An arginine flanked by an isoleucine and a phenylalanine stood on one helix of the binding site on NrdR, a transcriptional repressor from Brucella melitensis biotype 2. An 85-residue minibinder laid its strands and loops across this site. All structures and binding changes described here were predicted by computation, and none was observed in an experiment.

The target sequence, possibly a single domain, was: MRCPYCQSEDTQVKDSRPAEDGAVIRRRRVCSVCGGRFTTFERVQLRDLMVVKKSGRRVPFDRDKLTRSIEVALRKRDVDSERVERAISGIVRQLESAGEAEVTSDEIGRLAMDALKGIDDIAYIRFASVYRNFSKAVDFHNVIDELTVSETGDNLET

The starting binder was: MTLEEKFEEFKKLALEKGEEFVKENDGSNDAGQFSKVFSAKFEDKDFKAIIIPGDDEDEYELFVIAYNEDFFDDLLAYDFTLKRQ

Computed backbone of the complex, before any changes:
Amino acid sequence: MRCPYCQSEDTQVKDSRPAEDGAVIRRRRVCSVCGGRFTTFERVQLRDLMVVKKSGRRVPFDRDKLTRSIEVALRKRDVDSERVERAISGIVRQLESAGEAEVTSDEIGRLAMDALKGIDDIAYIRFASVYRNFSKAVDFHNVIDELTVSETGDNLET
Amino acid sequence: MTLEEKFEEFKKLALEKGEEFVKENDGSNDAGQFSKVFSAKFEDKDFKAIIIPGDDEDEYELFVIAYNEDFFDDLLAYDFTLKRQ
């Protein structure tokens, strides 16, 4: 595995553990050249799932596209990368467990919003503004209310 | 004009409008929780800019994106922190 910091291929696995109920092998790695530490995830690649876009267009599901959308919502947010990776894997697992060959982009968006509720409020609002096509102040009020319902111990009714 | 060039034009406009919004809401914490939305279209992309409360009481987040139909393909994004004052 190439080091993401210095590009050396002299990296070592220091720890391997099952994660996500055995669906993923998480590996802690250290670069022998720069001492950089990083984590990699190994998972089964399943057959293609199709996404039905709002236009009716069908495209293969792409985990990297979902990942990029969540990362865009999390720009400049200080969030643990393993937590983000677990959230994305949770979304993919939910899609696969439904057993359908097709899924709408709306369903994927709903799952992504559910995941972001537990991660970062700003990222959730950013994602919701696009996914729900916000155009009015009341749209933001509704999203803020959803955050107060979903967060433990958070009371932001006003 | 390219997508990137058009997006740069949109970012500049969004920043100008964002600074106007923050100036208009100076001195009000409740007003800072509501957002403005600016939209445009270029080819098959939607451009959107939103202003929402930031992490601090005196900050707003301006989030600017270009996306296709559903926020999953061909994303461009930028964010600014706007200070009240």

That arginine was the target's R126. Each round altered the working design, the best binder so far, and was judged against it. Changes always refer to the binder, and the residues they contact belong to the target.

The first round made G32A+E61N. G32, in a loop, had no steady contact, while E61, on the third strand, formed a salt bridge with R126. The modelled interaction got stronger, and both changes entered the working design. A32 grazed the target's A137 and H141, and N61 hydrogen-bonded to R126. A shorter polar side chain may have fitted better beside the arginine, though the alanine could also have helped.

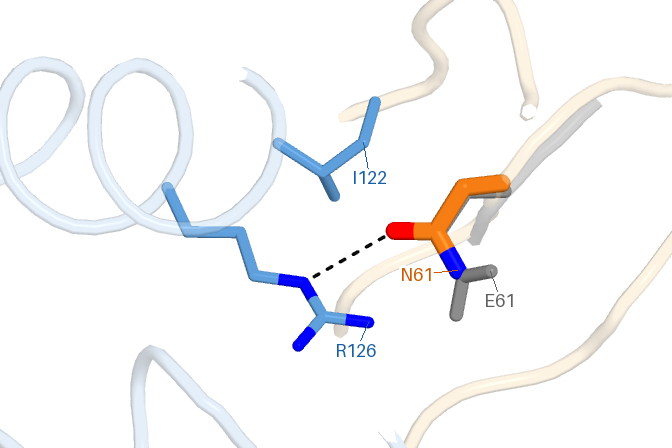
E61N near the target's I122 and R126, with the old side chain gray, the new one orange and target residues blue. Throughout, dashed lines are the polar contacts of just the one model drawn; the text follows the consensus of the predictions, so the two can differ.

Next came I65T+F72Y. The binder's I65 rested on V130, and its F72 sat against the target's L66, S69 and I108. Predicted binding was essentially unchanged, so the working design stood. T65 still reached V130, whereas Y72 lay against the target's V51, V59 and K65 and hydrogen-bonded to the backbone of D62. These new partners may have compensated for the old.

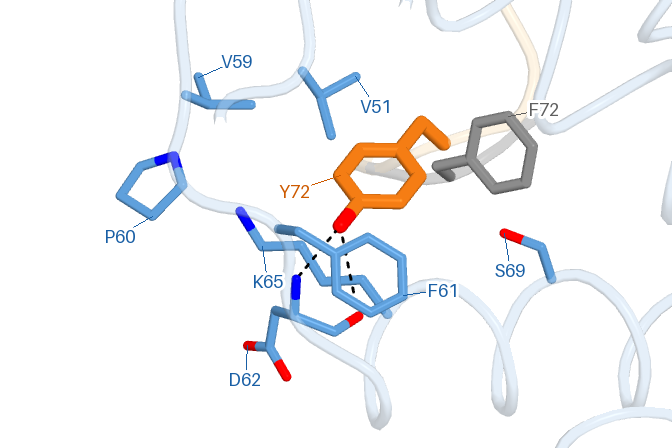
F72Y with the target's V51, V59, D62, K65 and S69.

Y67R+F72V replaced the tyrosine lying on V130 and the same phenylalanine. The pair was predicted to diminish binding greatly. R67 stayed on V130 and added a hydrogen bond to its backbone, but the binder's V72 had only a backbone hydrogen bond to the target's S69. Valine was probably too small to fill space as either aromatic ring had, and an extra positive charge may also have suited this basic site poorly.

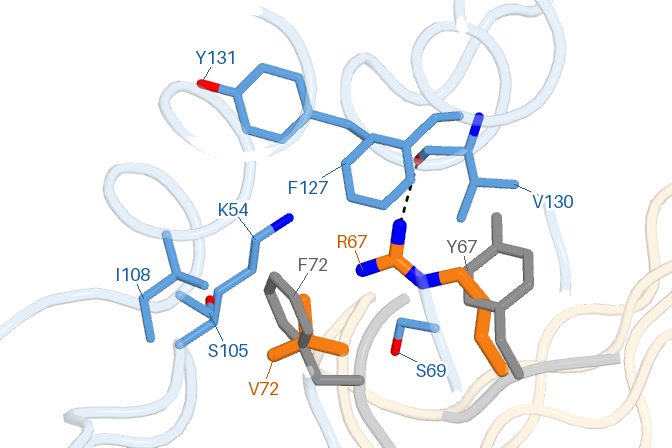
F72V and Y67R with the target's S69, I108, F127, V130 and Y131.

In K48I+F71P, the original lysine hydrogen-bonded to N133 and the backbones of S129 and F134, while the loop phenylalanine nestled among the target's S69, V72, F127 and V130. The result was a predicted loss. I48 merely brushed S129. P71 kept a backbone hydrogen bond to S69 and touched V130 and Y131, but no longer met V72 or F127. Both the lost hydrogen bonds and the missing aromatic ring were plausible costs.

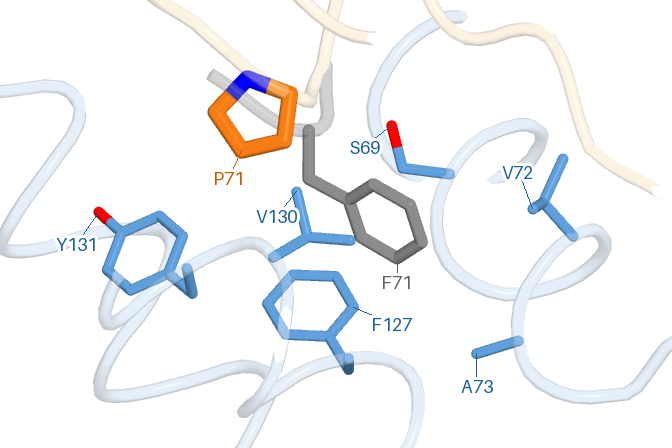
F71P with the target's S69, V72, F127, V130 and Y131.

The fifth round, E69F+D70H, concerned neighboring loop acids. The binder's E69 touched the target's K53, hydrogen-bonded to S55 and formed a salt bridge with R57, and D70 paired with K53. This was computed to be highly unfavorable. F69 found no steady partner, and H70 only leaned on K54. The basic patch apparently needed negative charge, which neither ring supplied.

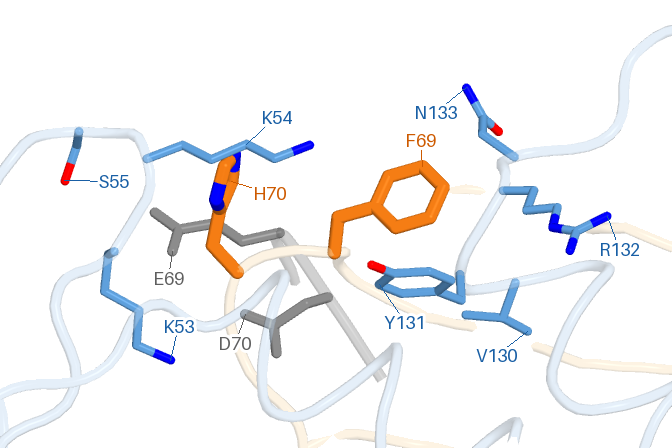
D70H and E69F with the target's K53, K54, S55 and Y131.

P53Q+D79R followed. The binder's P53 had lightly touched I122 and I144, while D79, on the fourth strand, made salt bridges with the target's R75, K76 and R126. A large predicted loss resulted, and the binder could no longer be placed with confidence. With no reliable contacts to examine, repulsion between R79 and that positive cluster was a reasonable guess, although removing the proline might have disturbed the second strand.

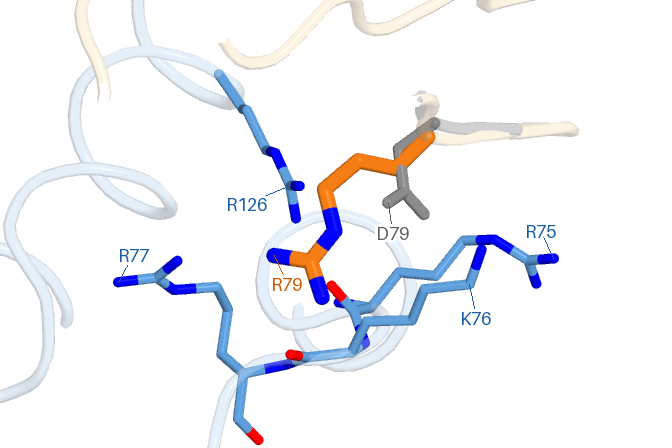
D79R, laid onto the earlier design's pose, with the target's R75, K76, R77 and R126.

N61E+E69D restored glutamate where asparagine had hydrogen-bonded to R126, and shortened the acid that reached K53, S55 and R57. The modelled interaction got weaker. E61 regained its salt bridge and D69 kept the one to R57, but the contacts with K53 and S55 disappeared. Length seemed to matter as well as charge, though the cost could not be assigned to either position.

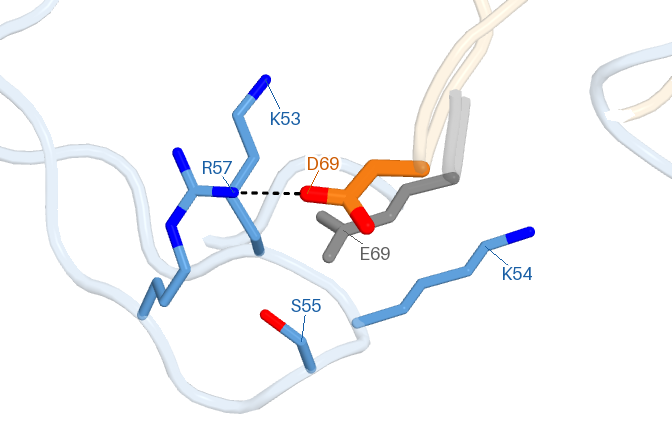
E69D with the target's K53, K54, S55 and R57.

The eighth round tried D30M+F63A. D30 had skimmed H141, and F63 lay against the target's V72 and R126. Together they were predicted to weaken binding. M30 had no steady contact, A63 scarcely reached R126, and the binder's V37 and I50 came away from F140. A flat ring can cover both a valine and the long stem of an arginine, so its removal was the likelier cause.

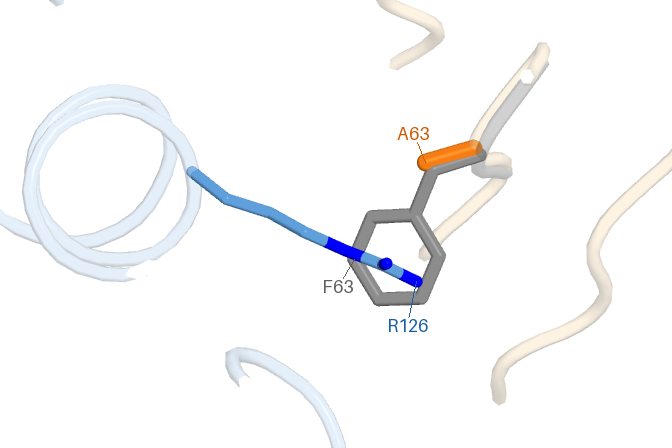
F63A beside the target's R126, with the old binder laid onto the new pose.

V37T+N61D changed a first-strand valine touching S135 and F140, along with the asparagine bonded to R126. The computation showed no appreciable difference, and neither change was kept. T37 had no steady contact, while D61 formed a salt bridge with R126 and touched I122. Either both changes mattered little or a gain at one offset a loss at the other.

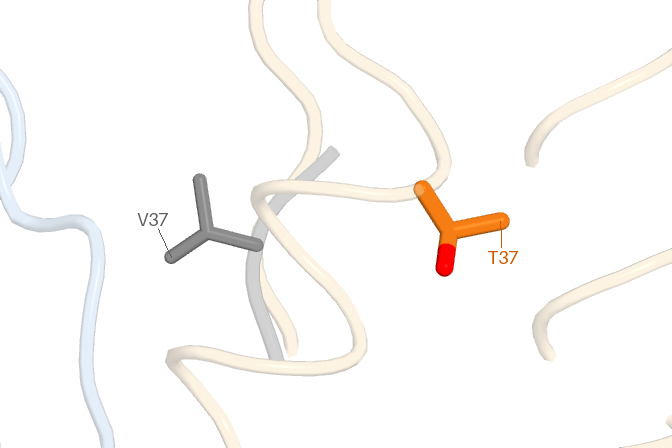
V37T, with the old binder laid onto the new pose and no target residue close enough to be drawn.

A31M+E69K involved an alanine just within reach of H141 and I144, and the glutamate engaged with K53, S55 and R57. The combination was computed to be unfavorable. M31 settled against I144, but K69 only grazed K54, and the binder's D70 lost its salt bridge to K53. Placing a lysine among basic residues probably unsettled the adjoining acid too.

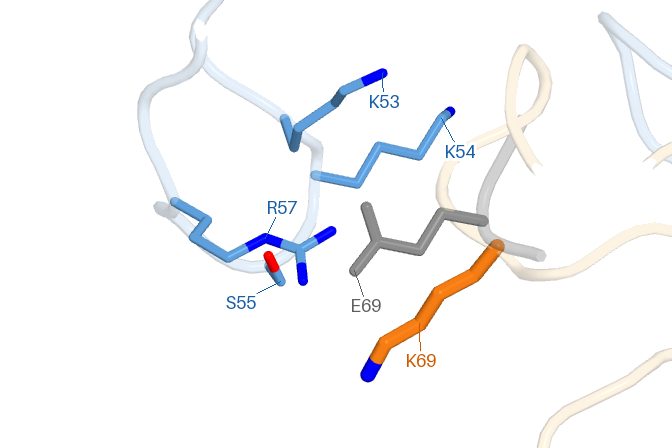
E69K, made alongside A31M, with the target's K53, K54, S55 and R57.

A31G+E69K revisited those residues, this time removing the methyl group near H141 and I144. It too was predicted to diminish binding. Neither G31 nor K69 held a steady contact, and D70 again lost its salt bridge. A decline with either a large or a tiny residue at 31 pointed toward the shared charge reversal.

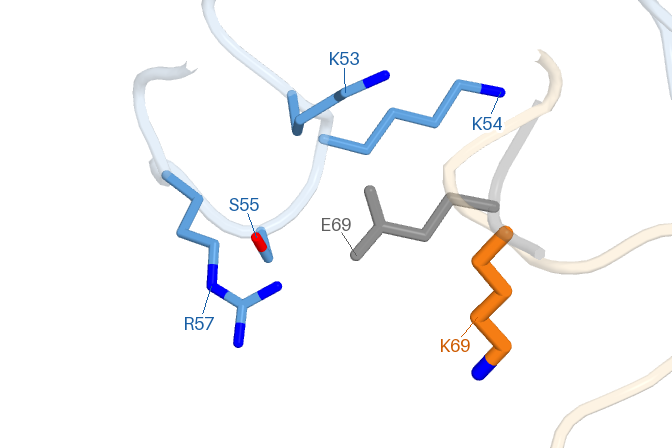
E69K, made alongside A31G, with the target's K53, K54, S55 and R57.

The twelfth round, A31G+I65K, combined that trimming of the lightly touching alanine with replacement of the isoleucine on V130. Modelled binding weakened. G31 again had no steady partner. The binder's K65 still met V130, but the pose shifted, pulling its F72 off the target's S69 and its L75 off the target's S69 and V72. A long, charged side chain may have been awkward where compact isoleucine or threonine had fitted, although glycine could have contributed.

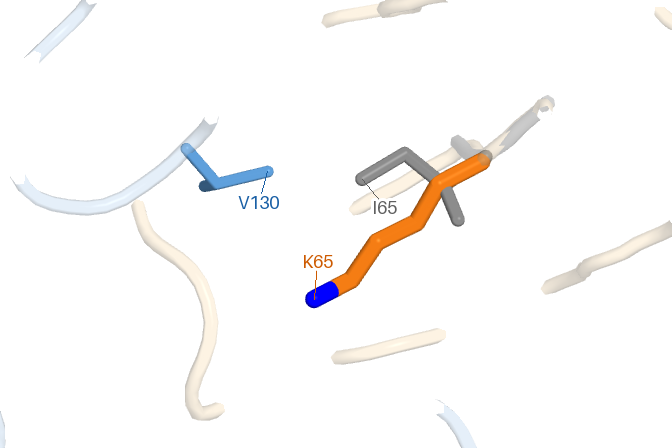
I65K beside the target's V130, with the old binder laid onto the new pose.

V37I+F63E enlarged the valine on S135 and F140 and put an acid in place of the ring on the target's V72 and R126. The predicted loss was large. I37 touched F134, and E63 made salt bridges with the target's R75 and R126, but N61 lost its hydrogen bond to R126 and the binder's I52 left I122. As with alanine, the missing ring was a likely cause, and new ion pairs did not rescue the design.

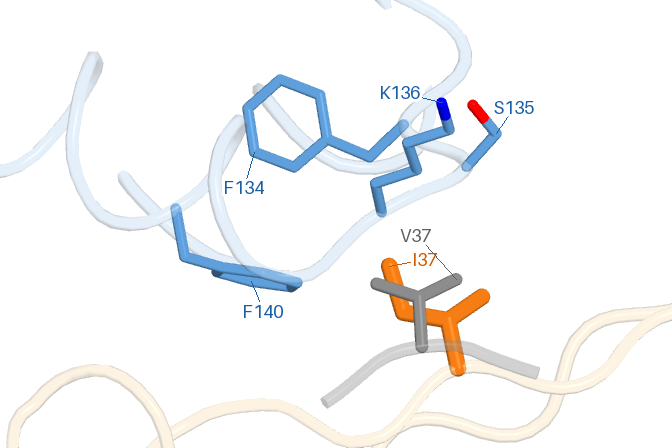
V37I with the target's F134, S135, K136 and F140.

N61D+L75P altered the asparagine bonded to R126 and a loop leucine resting on the target's S69 and V72. This pair was predicted to boost binding and joined the working design. D61 again paired with R126 and touched I122. P75 barely reached V72, and F63 lost contact with it, but the binder's D74 gained a salt bridge to the target's R68. Proline may have shaped the loop to present that acid. Since N61D had brought no net gain alongside V37T, the credit remained uncertain.

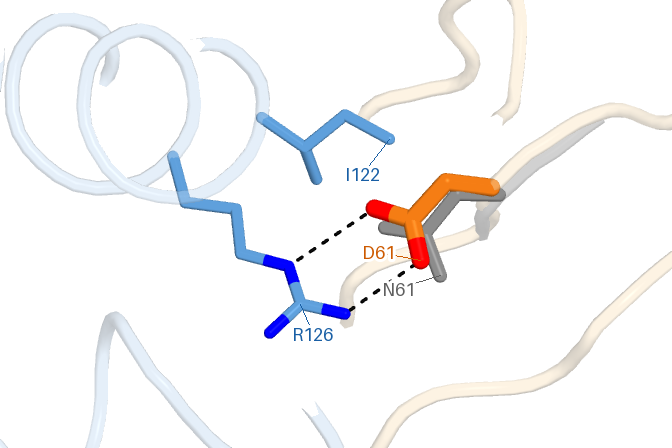
N61D with the target's I122 and R126.

In A31I+V37A, the alanine by then had no steady contact, and the valine lay against F134, S135, K136 and F140. The modelled interaction got stronger, and both changes were kept. I31 just brushed H141, and A37 had no steady partner. Elsewhere, the binder's E69 gained hydrogen bonds to the backbones of the target's K54 and S55, and D70 met Y131, while the binder's K48 let go of N133 and its I65 left V130. The changed residues' own contacts did not explain the gain, which may have come from a subtle reseating.

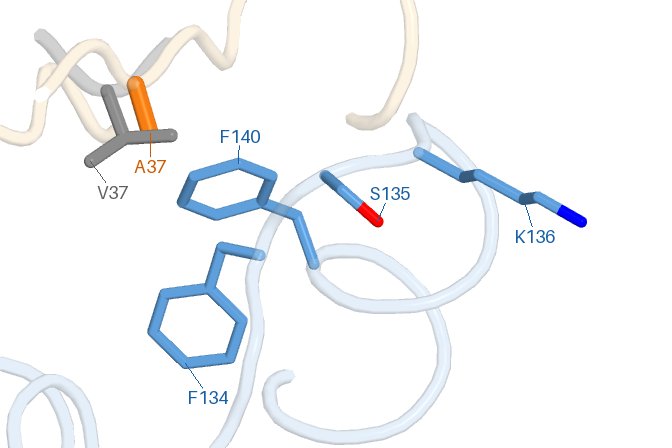
V37A with the target's F134, S135, K136 and F140.

This design was the best overall. It carried A31I+G32A+V37A+E61D+L75P, had a confidently modelled interface and showed a large predicted gain over the start.

Its sequence was: MTLEEKFEEFKKLALEKGEEFVKENDGSNDIAQFSKAFSAKFEDKDFKAIIIPGDDEDEYDLFVIAYNEDFFDDPLAYDFTLKRQ

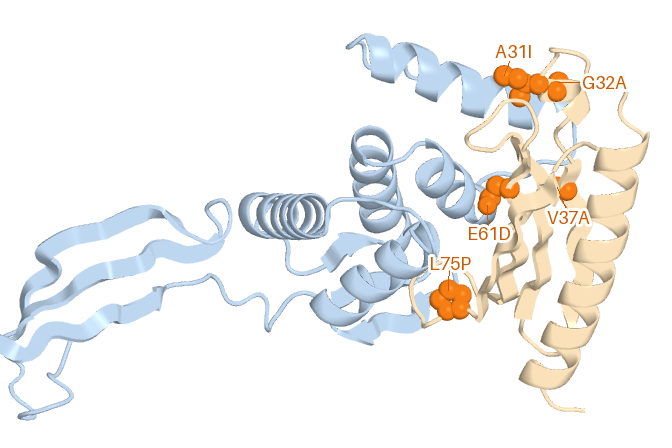
The final complex, with the target pale blue, the binder pale orange and side chains that differ from the start as orange spheres.

The predictions favored a binder that set aromatic rings on the target's helices and acids against the surrounding basic residues, though paired changes left individual contributions uncertain. The preferred rings were F63 on R126, F71 among the target's V72, F127 and V130, and F72 by L66 and I108, where tyrosine also seemed tolerable. The binder's Y67, I50 and I52 added packing, and K48 bonded to the backbone of S129.

The favored acids were a full-length glutamate at binder position 69, facing the target's S55 and R57, with aspartates at 70 for K53 and at 79 for R75, K76 and R126. A short aspartate at 61 also suited R126 in the best designs, and the binder's D55, D73 and D74 supplied further ion pairs. Proline at 75 and alanine at 37 were compatible with predicted gains despite little direct contact. The predictions argued against positive charge at binder positions 69 and 79, and probably at 65, and against giving up the central aromatic rings, even in exchange for a salt bridge.